A tryptophan on a helix is the most distinctive residue of this site on a bacterial four-helix bundle protein. The binder is a 69-residue helical minibinder. All structures and outcomes here are computed, with each effect coming from a comparison of predicted interfaces rather than from an experiment.

Target sequence: MKINKLEDIEAWQRARKLVQEIYRITARDGFSKDFGLRDQIRRAAVSIMSSIAEGFGRRSNREFANFLNYSHGSTAEVQSHFYVALDQSYIEKKTFNSLYKQCDEISRMVLSLSKYLRKK

Starting binder: MTEETRKKLRKYGRLMKRLTAEQMQILLENLGKAKTADEAADIMERLIPEFLRRNRERRKKNGGSDDDQ

Modelled complex:
């Protein structure tokens, strides 16, 4: 059974929206001047998108699944950075909760797809 | 999905990390219009090479130094 193309695109599109938001919030005020954290969270966020795209570009379901797991790891790294941003008061609790939930949704989608691919 | 699209996704998935913040925002806005992997790959191929070319040209004009982080 073939991979559901729509589901693959949705996870990547959600990652795109998350990256877009991260670039926006890291361009603000004190966050923008913390070059270390700003750059680390931006790199981790882009890695979510790039890993999904790279996995899409692989020929085998197992390789695709491996990249989806890697994307999950990048998503967890972004969540870890959100805690630091919250502790530094770069983002409000409301923003933290929203972004953290978006990460959870992306993680659930990529892990679910990874499990599906490995079953095939 | 075609093998051509697969190659584009691999290539541009990695190269998007080299864009400036402004270029990334433009790319992300355009990618929001894509409904398929083929469309996303086409958008990346149209935008990313030109952005990287401009980055190289700007670097040469400014004396060949990368911007500070």
């Amino acid at each position: 059974m073939k991979i559901n193309k729509l589901e693959d695109i949705e996870a990547w599109q959600r990652a795109r929206k998350l990256v877009q938001e991260i670039y926006r919030i890291t361009a603000r005020d004190g966050f923008s001047k913390d070059f270390g954290l700003r750059d680390q969270i931006r790199r981790a966020a882009v890695s979510i998108m790039s890993s999904i795209a790279e996995g899409f570009g692989r020929r085998s379901n197992r390789e695709f699944a491996n990249f989806l797991n890697y994307s999950h790891g990048s998503t967890a790294e972004v969540q870890s950075h959100f805690y630091v941003a919250l502790d530094q008061s770069y983002i409000e609790k409301k923003t933290f909760n929203s972004l953290y939930k978006q990460c959870d949704e992306i993680s659930r989608m990529v892990l679910s797809l990874s499990k599906y691919l490995r079953k095939k | 999905m075609t093998e051509e699209t697969r190659k584009k996704l691999r290539k541009y998935g990695r190269l998007m990390k080299r864009l400036t913040a402004e270029q990334m925002q433009i790319l992300l806005e355009n990618l929001g219009k894509a409904k398929t992997a083929d469309e996303a790959a086409d958008i990346m191929e149209r935008l990313i090479p030109e952005f990287l070319r401009r980055n190289r040209e700007r670097r040469k004009k400014n004396g060949g130094s990368d911007d500070d982080q």

Swaps are always in the binder. Each mutant is built on and compared with the working design, the best one so far.

## Mutant 1

R6D with L31W comes out far behind in the prediction. Binder R6 hydrogen-bonds to the backbone of target F56 and R58, while binder L31 rests against target W12 and R16. Aspartate may be too short and tryptophan too bulky, but the mutant has no reliable placement on the target to check this against.

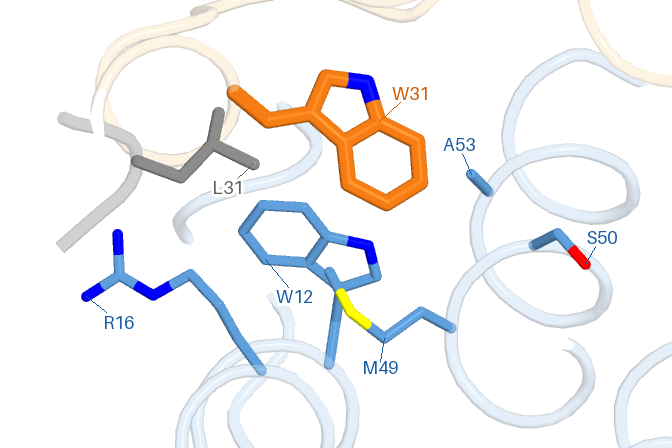
L31W near target W12, R16 and M49, with the old side chain gray, the new one orange and target residues blue. The close-ups each come from a single predicted structure, whose polar contacts are dashed; only those that persist from model to model count as bonds in the text.

## Mutant 2

R6S with R10H is computed to be unfavorable. Both binder arginines, in helix 1, hydrogen-bond to the target backbone around G57. The shorter replacements probably cannot reach it, and the binding position becomes uncertain.

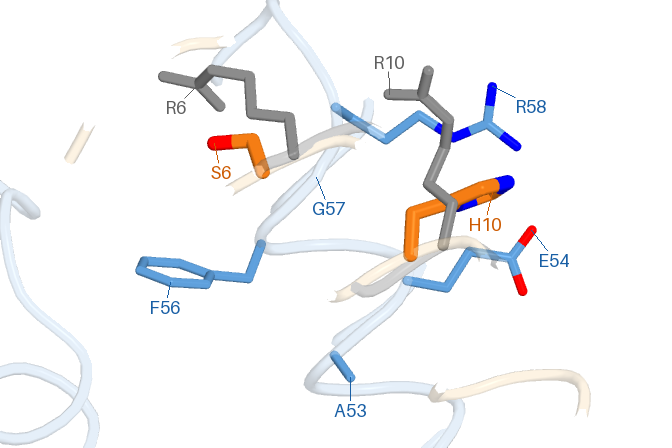
R6S and R10H beside target F56, G57 and R58.

## Mutant 3

M1E with Q69D comes out about level in the prediction, and the working design stays. Binder M1 leans on target F56, whereas E1 has no lasting contact. Residue 69 has none before or after, so both termini seem to matter little.

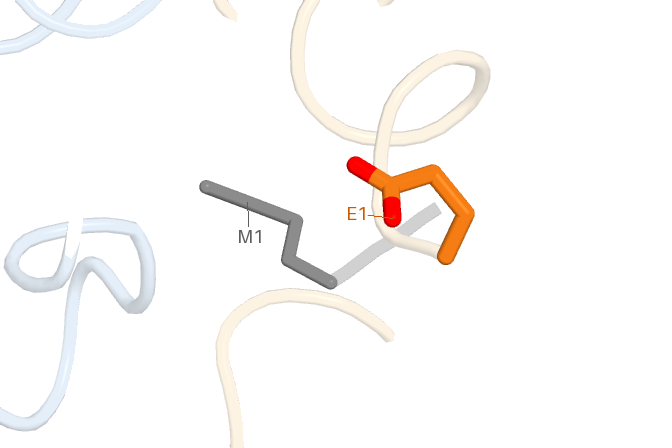
M1E, with the old binder overlaid on the new pose and no target residue near enough to draw.

## Mutant 4

Q25H with L31K is expected to be a much weaker binder. In binder helix 2, Q25 only grazes target Q20, Y23 and R24. Lysine in place of L31 would put a positive charge near target R16, a plausible cause, though the new arrangement is uncertain.

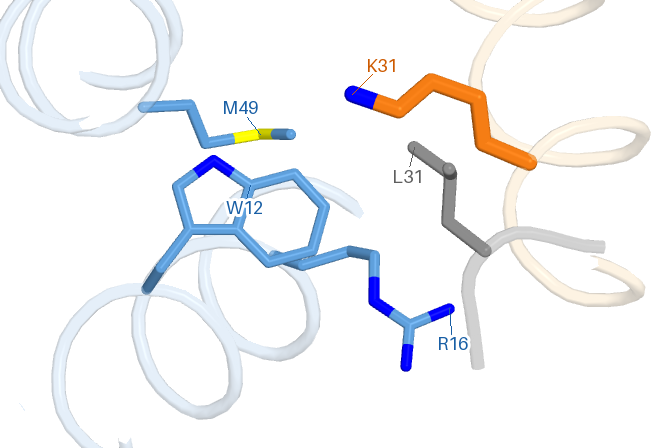
L31K near target W12, R16 and M49.

## Mutant 5

L9Q with Q25N falls far behind in the prediction, with no dependable docking. Binder L9 covers target F56, and a polar amide probably suits that ring less well. Shortening the lightly engaged Q25 may also contribute.

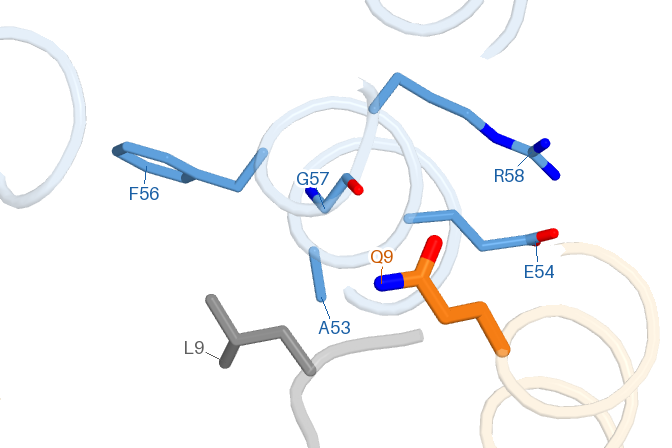
L9Q near target A53, F56 and G57, overlaid on the earlier design's pose.

## Mutant 6

M24Y with E29I is computed to be strongly unfavorable. Binder M24 fits against target Y23 and V46, while E29 just brushes target Q20. A rigid ring may not fit where flexible methionine does, though no trustworthy complex emerges to show it.

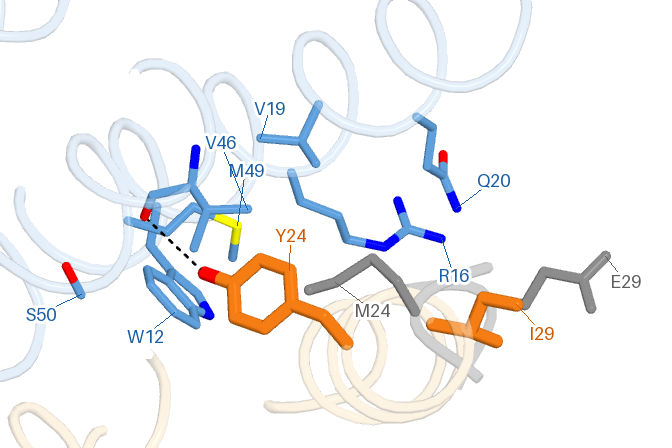
M24Y and E29I near target Q20, V46 and M49.

## Mutant 7

The prediction puts M16Y with T36V behind. Binder M16 lies against target M49, and loop residue T36 only skims target I9. The mutant's position is uncertain, but tyrosine may crowd the methionine pairing.

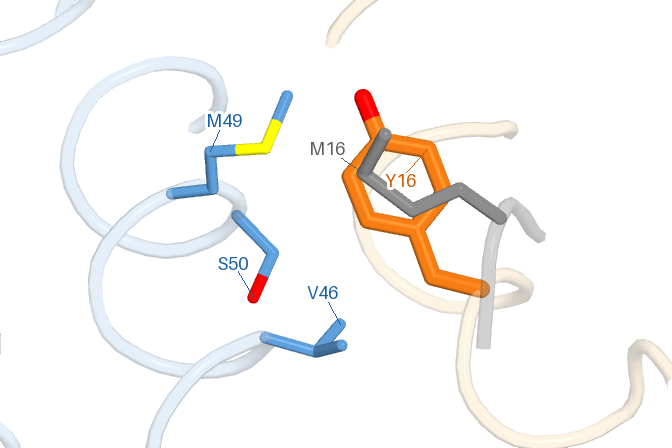
M16Y beside target V46, M49 and S50.

## Mutant 8

R10T with G32W is expected to be a weaker binder, and its placement is unclear. Threonine probably cannot reproduce binder R10's hydrogen bond to target G57. Tryptophan also adds bulk where binder G32 passes lightly by target Q13 and R16.

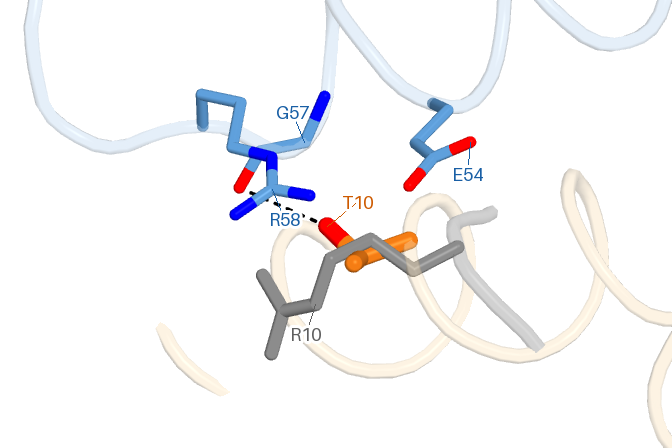
R10T near target E54, G57 and R58.

## Mutant 9

A37G with M44E comes out far behind in the prediction, without a settled binding position. In binder helix 3, A37 hardly reaches target I9, and M44 rests on target W12. Glycine may loosen the helix, and glutamate would replace a nonpolar partner of the ring with a charge.

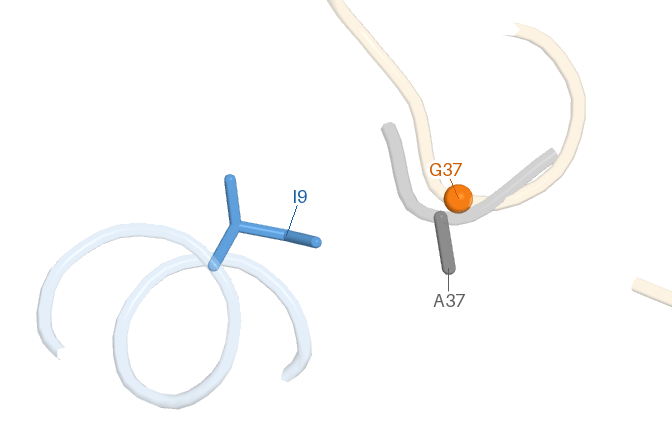
A37G near target I9, overlaid on the earlier design's pose.

## Mutant 10

R10D with K35I is computed to be unfavorable. Binder K35 is a loop residue with only a faint contact to target I9. Aspartate lacks R10's reach toward target G57 and may be repelled by target E54, though the docking is too uncertain to tell.

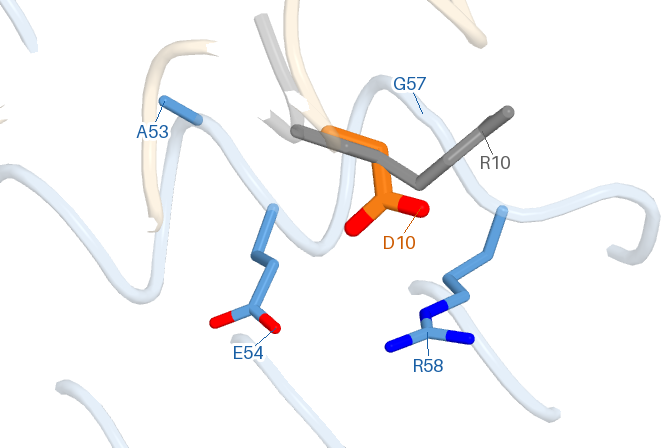
R10D near target E54, G57 and R58.

## Mutant 11

G32A with A37I comes out far ahead in the prediction and becomes the working design. Where binder A37 hardly reached target I9, isoleucine settles against target F56. A32 only grazes target R16, and backbone hydrogen bonds from binder L28 and L31 to target R16 and Q13 disappear. The new hydrophobic contact is the likelier source of the gain, although neither swap is tested alone.

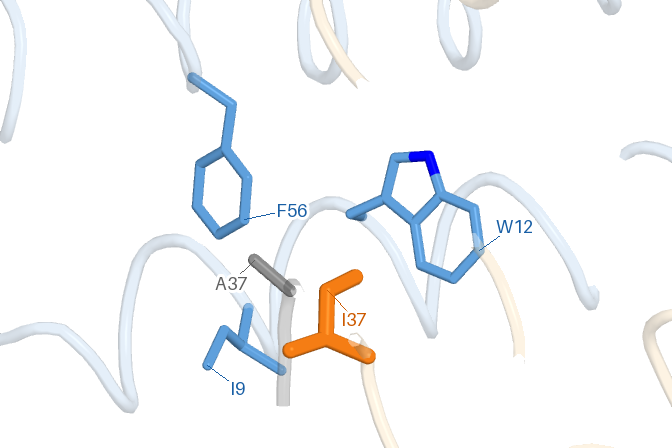
A37I beside target I9, W12 and F56.

## Mutant 12

L9R with M24Q is expected to be a much weaker binder. The swaps put polar groups where binder L9 meets target F56 and binder M24 meets target Y23 and V46. No reliable complex remains, consistent with these patches preferring nonpolar partners.

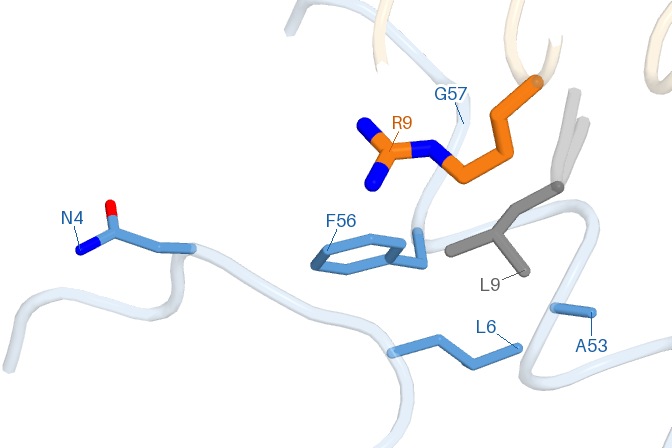
L9R near target L6, A53 and F56.

## Mutant 13

R6N with L31W is computed to be strongly unfavorable, with uncertain placement. Binder R6 now lies along target G57 and R59, close to the latter's positive charge, and L31 only brushes target R16 and M49. Any relief of repulsion is apparently outweighed by lost reach at position 6 or added bulk at 31.

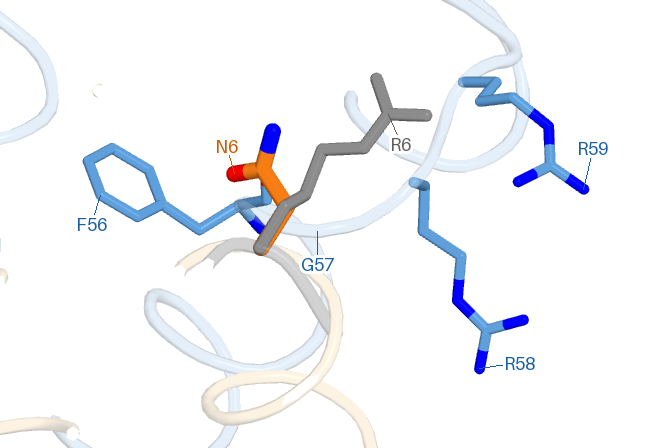
R6N near target G57, R58 and R59, overlaid on the earlier design's pose.

## Mutant 14

Q25M with A32G moves far ahead in the prediction and is carried forward along with I37. Binder Q25 scarcely met target Y23, but methionine lies across target Q20, Y23 and R24, probably because its nonpolar chain suits the ring and neighboring carbon stems. With glycine back at 32, the backbone hydrogen bonds of binder L28 and L31 return, suggesting a closer approach of helix 2. Both swaps may contribute.

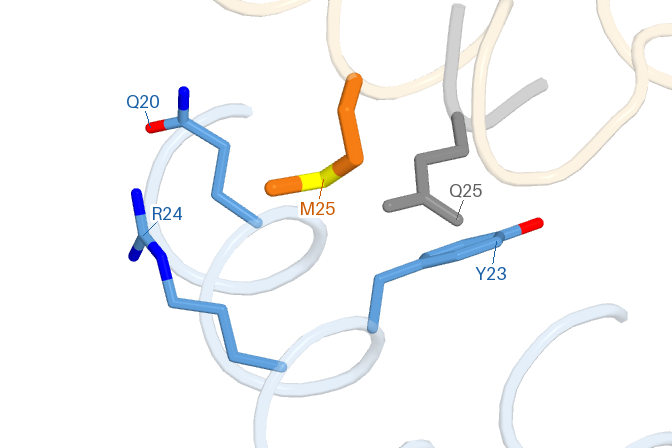
Q25M beside target Q20, Y23 and R24.

## Mutant 15

The prediction leaves L9Q with R14E far behind. Binder Q9 contacts target A53 instead of F56. Binder R14 formed a salt bridge with target E54, whereas E14 shares that residue's charge and holds no lasting contact. Binder R10, M16 and M44 also lose contact with target R58, M49 and W12, respectively, so the disturbance extends beyond the swapped positions.

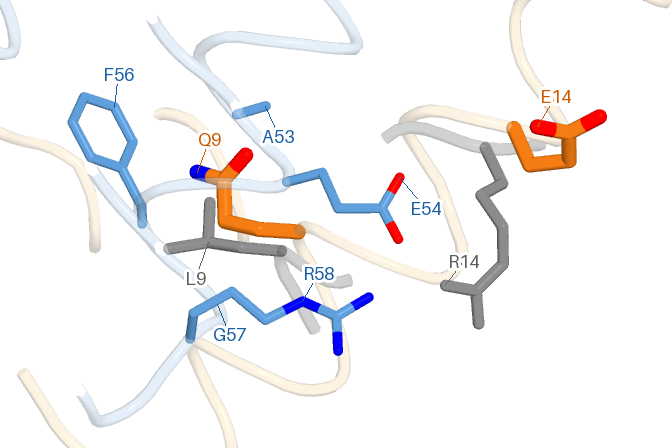
L9Q and R14E near target A53, E54 and F56.

## Mutant 16

A21P with I37M is computed to be favorable and becomes the working design. Binder P21, early in helix 2 where proline is more easily tolerated, keeps alanine's contact with target Y23. Binder I37 met target W12 and F56, and M37 adds target I9 and A53. Its longer, flexible chain may fill this patch better, though proline could share the credit.

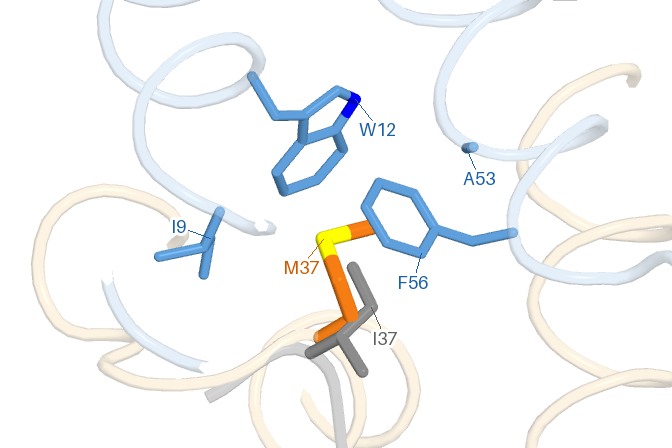
I37M beside target I9, W12, A53 and F56.

## What this target wants

The best design overall carries A21P, Q25M and A37M. It comes out far ahead of the start, with a confidently predicted interface.

Final binder: MTEETRKKLRKYGRLMKRLTPEQMMILLENLGKAKTMDEAADIMERLIPEFLRRNRERRKKNGGSDDDQ

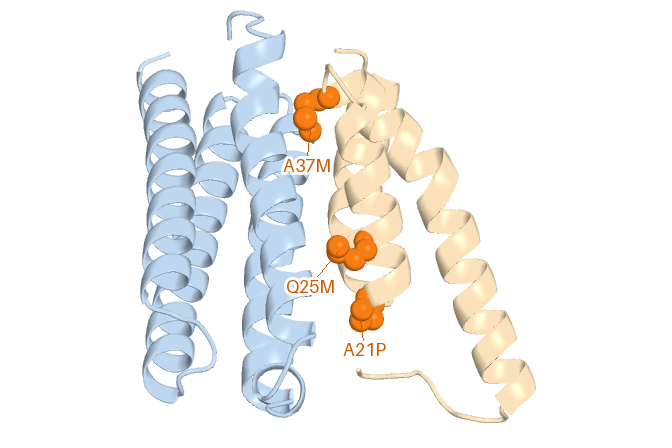
The final complex, with the target pale blue, the binder pale orange and side chains that differ from the start as orange spheres.

Because swaps come in pairs, preferences at single positions are inferences. The predictions favor nonpolar cover for the target's aromatic rings. Binder M37 spans target W12 and F56, supported by L31, A40 and M44 at W12 and by L9 at F56. Binder P21, M24 and M25 surround target Y23, while binder M16 and L28 cover target M49.

At the polar edge, the predictions favor arginines at binder 6 and 10 to reach the target backbone at G57 and R58, and at 14 to pair with target E54. Glycine at binder 32 accompanies the backbone hydrogen bonds to target Q13 and R16.

The predictions argue against shortening those arginines, placing polar or charged groups at binder 9, 24, 31 or 44, and introducing large rings at 16, 24, 31 or 32. The binder's termini appear tolerant of change.